# Tuning a helical minibinder against sigma-24

The target was sigma-24 from Actinomycetota, an RNA polymerase subunit from the family that directs the enzyme to promoters. Its site was mostly helical, with exposed aromatic side chains and many acidic ones. The binder had 76 residues, with two helices joined by a long loop.

Target sequence: MSSRPSITQLKNGDSDAWAWFFDEFSGPIAGYARRMGVSDPDDVTGMVLETVARSVGNFSGSHSQFRSWVFSIAHARIVDDHRRRDRRPEVEFTESHDRTQAGADTLVVSGDPELEAAMNQLTEEQRSMLHLRFVLELSTKEIARVTDKSEVATRVALHRCSKRLRELLSGGDLEMAVES

Starting binder: SRLRRLYRRVRRRFKEQLAPLMRLYRRYAGPDGDAFDPYDDDDPDPAARAVRRLFRSFMKRMFRLFRRLRRALRRQ

Co-folded model of the target and the binder:
């Protein structure tokens, strides 16, 4: 029986609790950062873990709220990383969205190359929503908290993202059927 | 297997190093009262800033190490 530590143990700096936290969150944080295209997902992971260590003393809430709080910190760090890269190098107006390549070490749930290709055709926001939902398995309420949106807006966005993904997969299925 | 024994040994060492690191962190860099701005590094104490950087660096290195070990275990 694996025991999840209390939030109080984390606040007190308990080393077993912090080892558990590292094991539970470091991979998922890095996977999310990598999905979102940051240049150094490992660095983002270290920064997020340190930020949690710095801030957990002020946290109160359920373990579900703690989980979404951790990923909201990761989300904010990723947004800040994108903002830094948005400094105007004059290539910002190039819509070179044709060849977005996921990193080779991206943690892939399905291993289905058609699914990954379809995911890469989505916008960054759409990939974020689907990653949070299907890879990290966050509830709609948790995703709403992570992305700072209402539950209704989150539900609408998830339905749109899922519809778009199905459309991309159906087109790929037709192309495969014609070639074989 | 030898690789699983190595993984367990590295994990044990990680936990052993984490205890003094957490004590150092709490003494010199411990939680601020403000979780609203997680990227604000306005601590004027150079020792606190150094300990925060040590913590970030340690966690980054350990994550990279465990990722490599887990990948090697999957290939076995």
């Amino acid at each position: 029986m694996s025991s999840r530590p209390s939030i109080t143990q984390l606040k007190n700096g308990d080393s077993d609790a912090w080892a558990w936290f590292f094991d539970e969150f470091s991979g998922p944080i890095a996977g999310y950062a990598r999905r979102m295209g940051v240049s150094d997902p490992d660095d983002v992971t270290g920064m997020v873990l340190e930020t949690v260590a710095r801030s957990v003393g002020n946290f109160s809430g359920s373990h579900s709220q703690f989980r979404s709080w951790v990923f909201s910190i990761a989300h904010a760090r990723i947004v800040d990383d994108h903002r830094r890269r948005d400094r105007r190098p004059e290539v910002e107006f190039t819509e070179s969205h044709d060849r977005t390549q996921a990193g080779a070490d991206t943690l892939v749930v399905s291993g289905d190359p058609e699914l990954e290709a379809a995911m890469n055709q989505l916008t960054e926001e759409q990939r974020s929503m689907l990653h949070l939902r299907f890879v990290l398995e966050l509830s709609t309420k948790e995703i709403a908290r992570v992305t700072d949106k209402s539950e209704v807006a989150t539900r609408v966005a998830l339905h749109r993202c899922s519809k778009r993904l199905r459309e991309l997969l159906s087109g790929g299925d037709l192309e495969m059927a014609v070639e074989s | 297997s030898r690789l699983r024994r190595l993984y367990r040994r590295v994990r044990r060492r990680f936990k052993e190093q984490l205890a003094p690191l957490m004590r150092l962190y709490r003494r010199y860099a411990g939680p601020d009262g403000d979780a609203f701005d997680p990227y604000d590094d306005d601590d004027p104490d150079p020792a606190a800033r150094a300990v925060r950087r040590l913590f970030r660096s340690f966690m980054k290195r350990m994550f990279r190490l465990f990722r490599r070990l887990r990948r090697a275990l999957r290939r076995q």

All structures and binding outcomes here came from computer prediction, with nothing measured at the bench. Each step made substitutions in the reference, the best binder up to that point.

## The two helices and the loop between them

Step 1 was R26D. In the binder's first helix, R26 had hydrogen-bonded to the backbone of target N12. For this variant, we'd expect far weaker binding than the reference's. No reliable placement emerged, perhaps because aspartate was too short for that bond and brought negative charge toward an acidic surface.

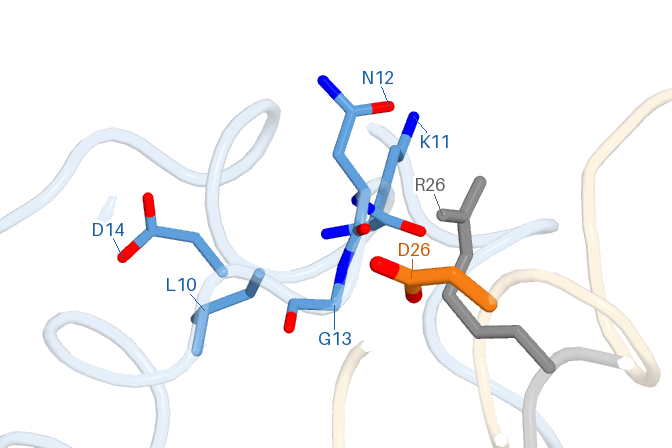
R26D overlaid on the earlier pose near target N12, with the old side chain gray, the new one orange and target residues blue. Dashes in these pictures mark polar contacts in a single prediction; some don't hold up in repeat predictions, and the text doesn't count them.

Step 2 combined A35P and M59F. The binder's A35, in the loop, had grazed target N58, while M59, in the second helix, lay against target F22 and L49. With both changes, engagement was predicted to improve, and this became the reference. P35 met target S55 and I73, and F59 added target W18 to its neighbors. A stiffer loop, a better-filled hydrophobic patch or both could have been responsible.

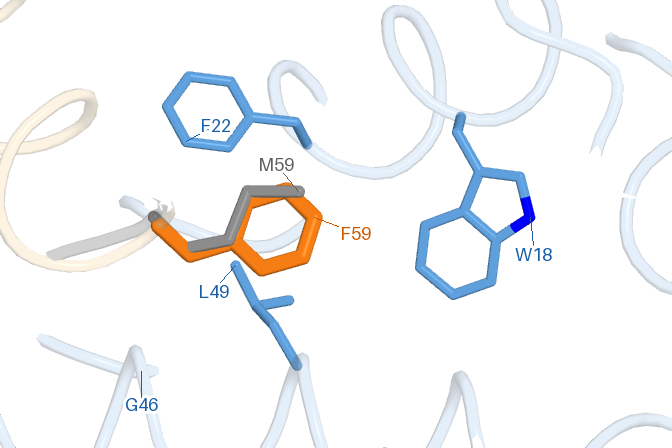
M59F beside target W18, F22 and L49.

Step 3 paired F14L with R52P. The binder's F14 had rested on target A19 and F22, and its R52 on target E50 and R54. Checked in silico, the pair looked like a major downgrade, with no dependable pose. Proline could have disrupted the second helix, though the lost aromatic ring may also have mattered.

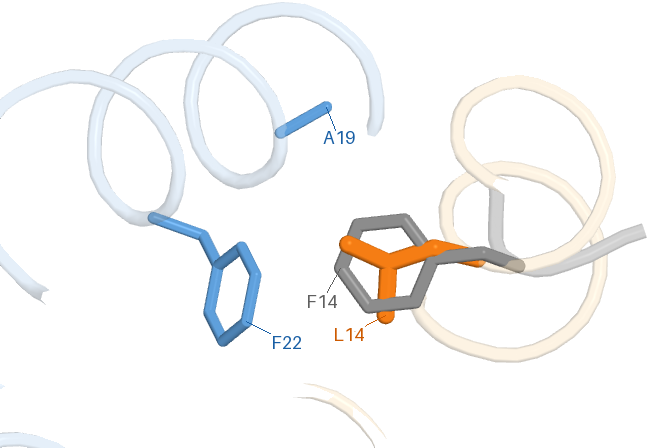
F14L beside target A19 and F22.

Step 4 brought M22V, G33E, P38H and F59Y. Binder M22 had touched target G13 and W18, G33 had brushed target R54, P38 had met target D80, and F59 had covered the hydrophobic patch. The mutant was predicted to bind far less avidly and could not be placed with confidence. A hydroxyl on that patch may have been costly, but any of the four could have contributed.

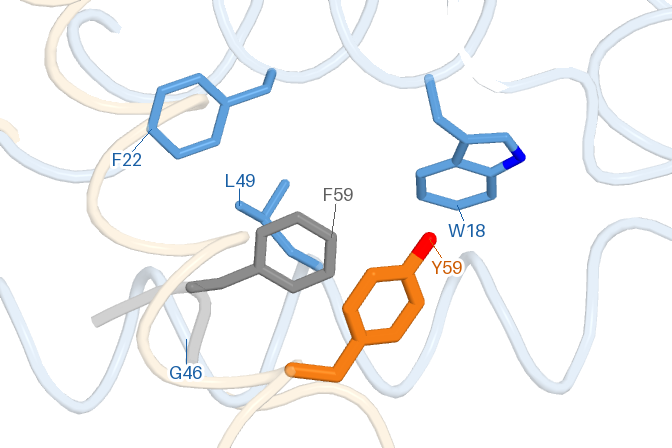
F59Y overlaid on the earlier pose near target W18, F22 and L49.

Step 5 tried F36H, at a binder loop residue that lay against target W69, S72 and I73. Expected binding was about on par with the reference, which stayed in place. Histidine gave up target W69 but hydrogen-bonded to S72 and reached A76, plausibly an even trade.

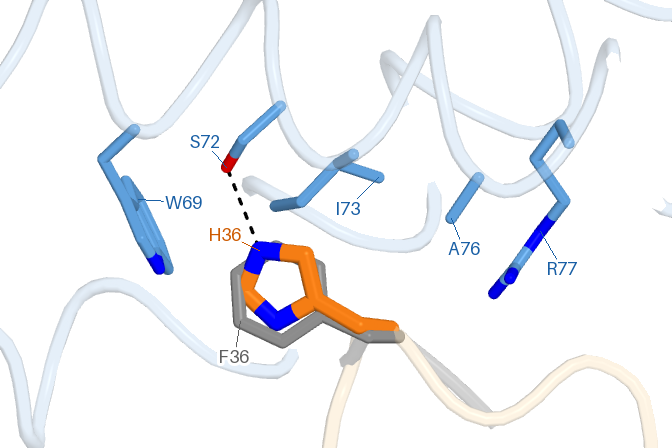
F36H among target W69, S72, I73 and A76.

Step 6 joined R11F and F55L. The binder's R11 had formed a salt bridge with target D23, and its F55 had leaned on target E50 and A53. Together they were predicted to impair engagement severely, leaving no convincing pose. Losing the salt bridge was a plausible cause, although neither substitution was tested alone.

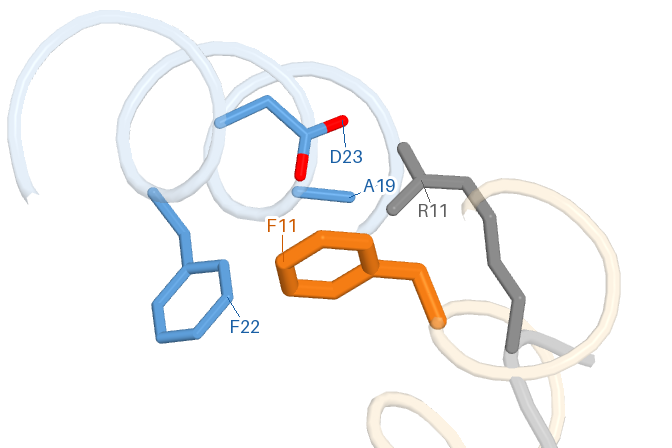
R11F overlaid on the earlier pose near target A19, F22 and D23.

Step 7 made F55V alone, changing that same binder ring over target E50 and A53. In silico it looked like an upgrade, and it became the reference. Valine kept only the E50 contact, but binder M22 now reached target A53, and binder Y39 touched target M47 and hydrogen-bonded to E50. The smaller side chain may have let its neighbors settle closer.

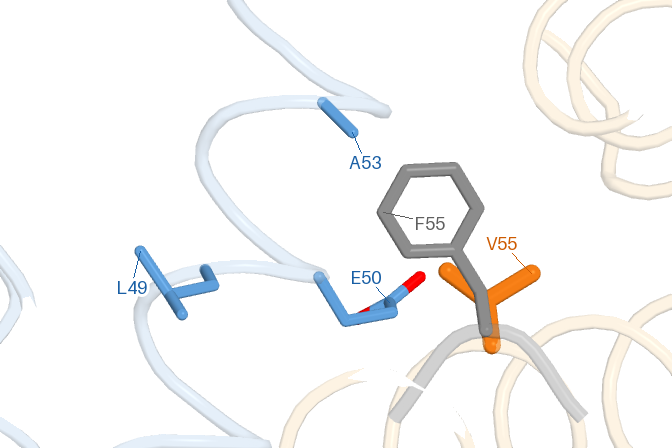
F55V beside target L49, E50 and A53.

Step 8 was A29G, at a first-helix position with no consistent target contact. The mutant was expected to bind less avidly than the reference. Glycine made no steady contact either, yet binder Y39 lost its hydrogen bond to target E50, and binder D37 its backbone bond to target R77. Added flexibility may have loosened the nearby loop.

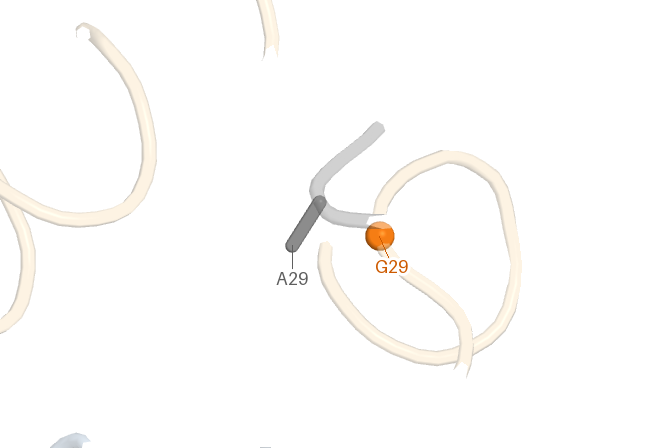
A29G, with no target residue close enough to draw.

## The hydrophobic patch and its surroundings

Step 9, F59M, restored the starting residue where the binder's ring touched target W18, F22, L49 and E50. The prediction was for far weaker binding, and no trustworthy pose remained. Methionine had been tolerated at the start, so the surroundings probably mattered: with binder position 55 trimmed to valine, the interface may have depended more on this ring.

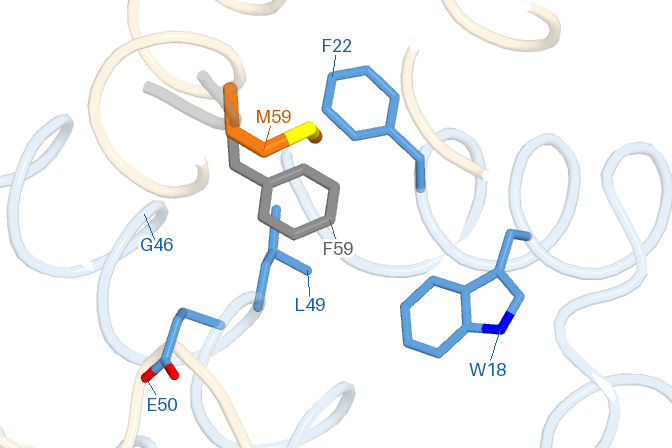
F59M overlaid on the earlier pose near target W18, F22, L49 and E50.

Step 10 was L18E, replacing a binder leucine that rested on target W18 and A19. Modelled engagement fell sharply, and the binder found no clear placement. A carboxylate would probably have had to shed water against this nonpolar surface, with little in return.

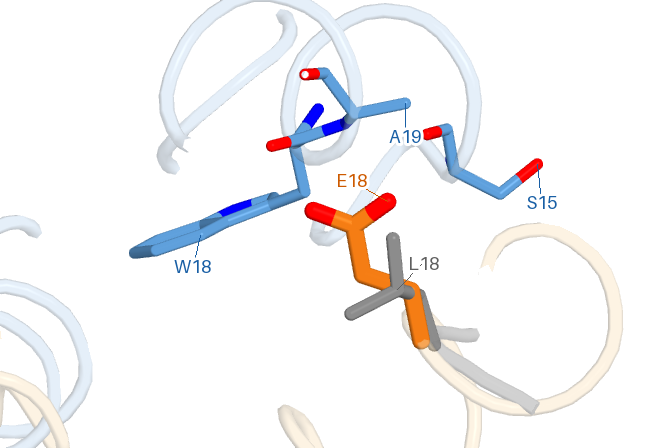
L18E overlaid on the earlier pose near target S15, W18 and A19.

Step 11 combined R2A and P35A. Binder R2 had no lasting target contact, whereas P35 touched target S55 and I73 and made a backbone hydrogen bond to R77. The computed result was a downgrade. Neither alanine held a steady contact, the pose shifted, and binder F36 left target W69, S72 and I73. That suggested proline had shaped the loop, though R2A could not be excluded.

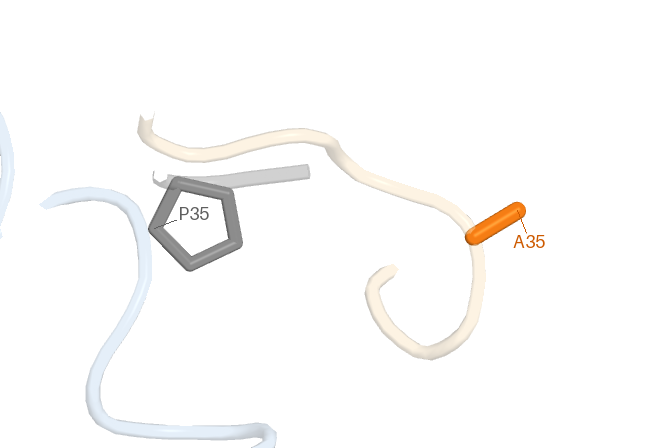
P35A with the old binder overlaid on the new pose and no target residue close enough to draw.

Step 12 made P35H, R52T, K60Y and R67H. Binder P35 had sat by target S55 and I73, and R52 by target E50 and R54, while K60 and R67 had formed salt bridges with target D40 and D42, respectively. The mutant was predicted to bind much less avidly, with its position unresolved. Stripping positive charge from an acidic interface may have hurt, as may losing the proline.

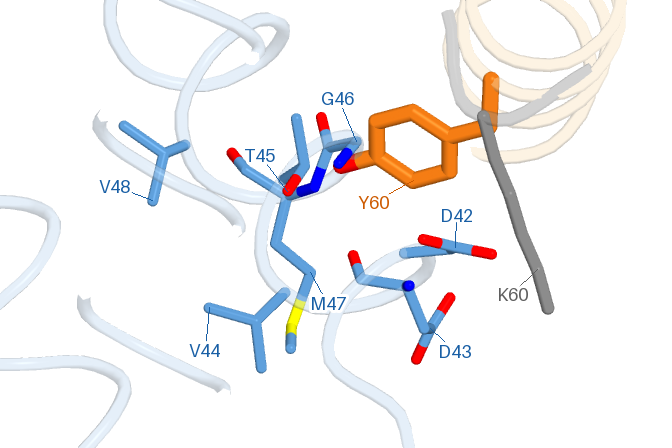
K60Y overlaid on the earlier pose near target D42, D43 and G46.

Step 13 returned to the binder leucine on target W18 and A19 with L18N. We'd expect far weaker binding from this variant, which yielded no credible pose. Asparagine was neutral yet fared like glutamate, suggesting that the position needed a hydrophobic side chain and that removing charge was not enough.

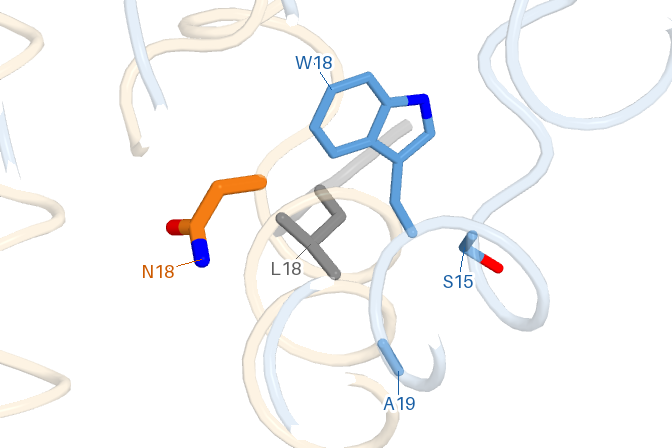
L18N overlaid on the earlier pose near target S15, W18 and A19.

## The loop and the flanking helical contacts

Step 14 combined K15L, M22E, Y39H and F59Y. Binder K15 had paired with target D16, M22 had touched target W18 and A53, Y39 had met target M47, E50, R77 and D80, and F59 had covered the hydrophobic patch. Engagement was predicted to suffer heavily, and placement was uncertain. The set removed a salt bridge and put polar groups beside target W18, so no single cause could be identified.

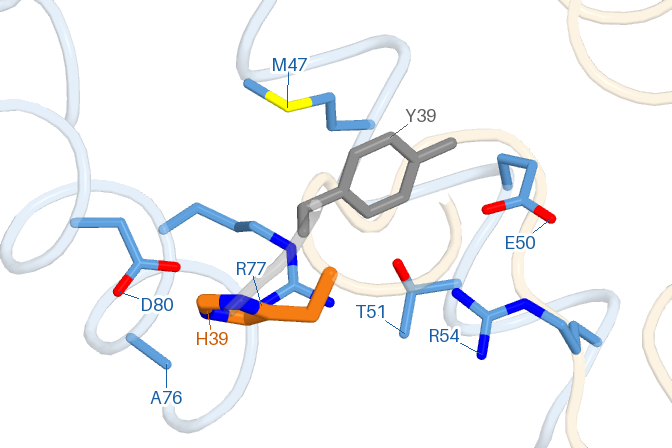
Y39H overlaid on the earlier pose near target M47, E50, R77 and D80.

Step 15 paired M22L with F36H. Binder M22 had contacted target W18 and A53, and F36 target W69, S72 and I73. In silico, this looked like a step down. L22 touched target G13 and W18, and H36 again bonded to target S72, while binder Y39 lost its backbone bond to target D80. F36H had been neutral in an earlier reference, so the cost could have come from M22L, the pairing or the changed background.

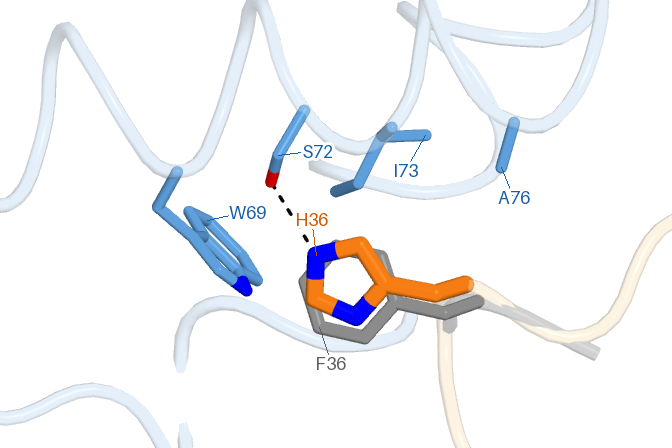
F36H beside target W69, S72, I73 and A76.

Step 16 introduced R11T, P35R, R56Y and R70Y. Binder R11 and R56 had formed salt bridges with target D23 and D43, respectively, P35 had rested on target S55 and I73, and R70 had skimmed target D105. The mutant was expected to bind far less avidly and had no well-defined pose. The lost charge pairs and the lost proline were all plausible contributors.

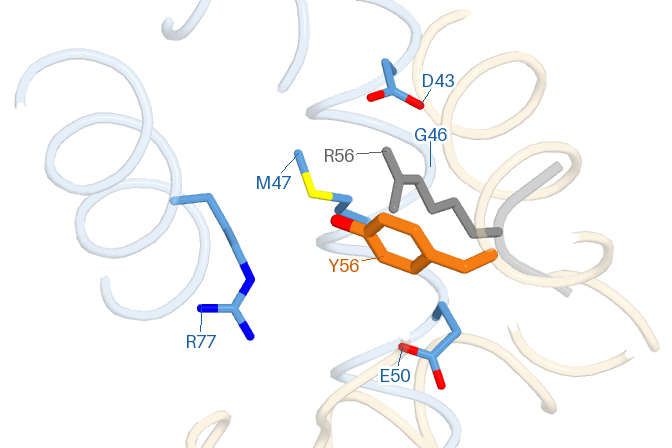
R56Y overlaid on the earlier pose near target D43, M47 and E50.

Step 17 tested Y39D. The binder's tyrosine had lain against target M47, E50 and R77, hydrogen-bonding to E50 and, through its backbone, to D80. Predicted binding was far weaker than the reference's. The pose shifted, and D39 ended up at target S139 and K141, away from the site. Aspartate probably could not replace the ring's broad surface and would have been repelled by target E50.

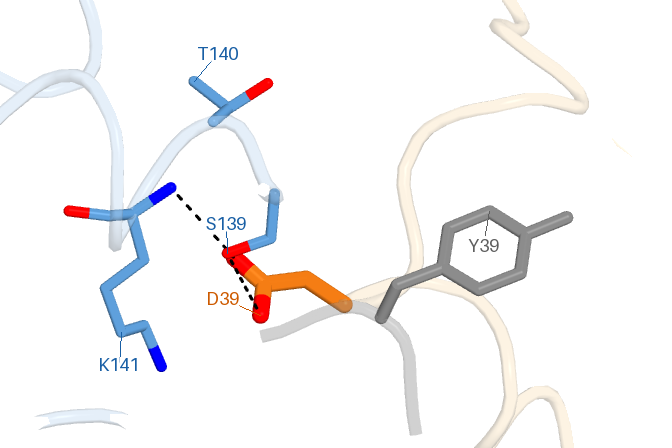
Y39D near target S139, T140 and K141, with the old binder overlaid on the new pose.

Step 18 combined A19P, M22L, Y25H and G33D. Binder A19 had grazed target G13 and S15, M22 had touched target W18 and A53, and Y25 had hydrogen-bonded to target E50 and R54, while G33 had no stable contact. Engagement was predicted to be enhanced, and this became the reference. P19 rested on target S15, L22 kept target W18, H25 kept the bond to target E50, and D33 made no steady contact. These modest changes did not clearly explain the gain, and no one substitution could take the credit.

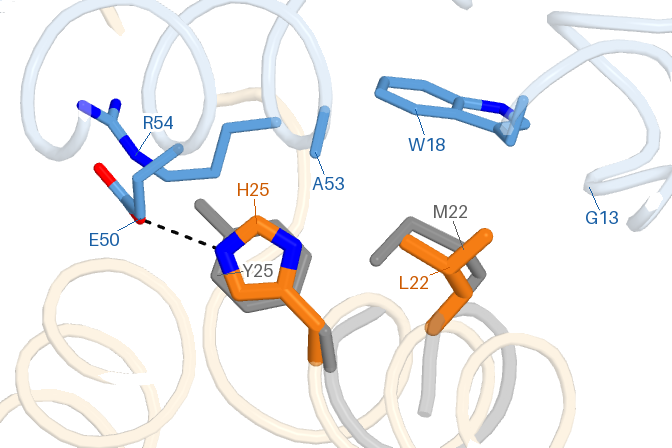
Y25H and M22L near target W18, E50, A53 and R54.

## What this surface wants

The step 18 design was the best overall, carrying A19P, M22L, Y25H, G33D, A35P, F55V and M59F. Its interface was modelled with confidence, and its predicted binding was far better than the starting binder's.

Final binder: SRLRRLYRRVRRRFKEQLPPLLRLHRRYAGPDDDPFDPYDDDDPDPAARAVRRLVRSFFKRMFRLFRRLRRALRRQ

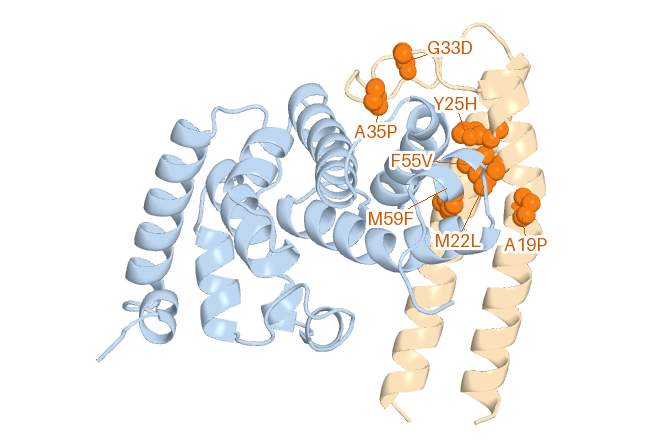
The final complex, with the target pale blue, the binder pale orange and side chains that differ from the start shown as orange spheres.

The predictions favored hydrophobic cover for target W18, F22 and L49. The clearest evidence was for leucine at binder 18 and phenylalanine at 59, alongside a small valine at 55. Binder F14, M62, F63 and F66 also surrounded target F22, though none was tested alone.

Around that patch, the favored designs kept positive side chains: binder R11 facing target D23, K15 facing D16, and R56, K60, R64 and R67 facing the acidic stretch of D40, D42 and D43. That support was indirect, since these residues were changed only in combinations or not at all. In the loop, the predictions favored proline at binder 35, a ring at 36 against target S72 and I73, and tyrosine at 39 reaching target E50.

The substitutions to avoid, by the same predictions, were polar residues at binder 18, aspartate at 26 or 39, glycine at 29, and methionine at 59 once position 55 was valine.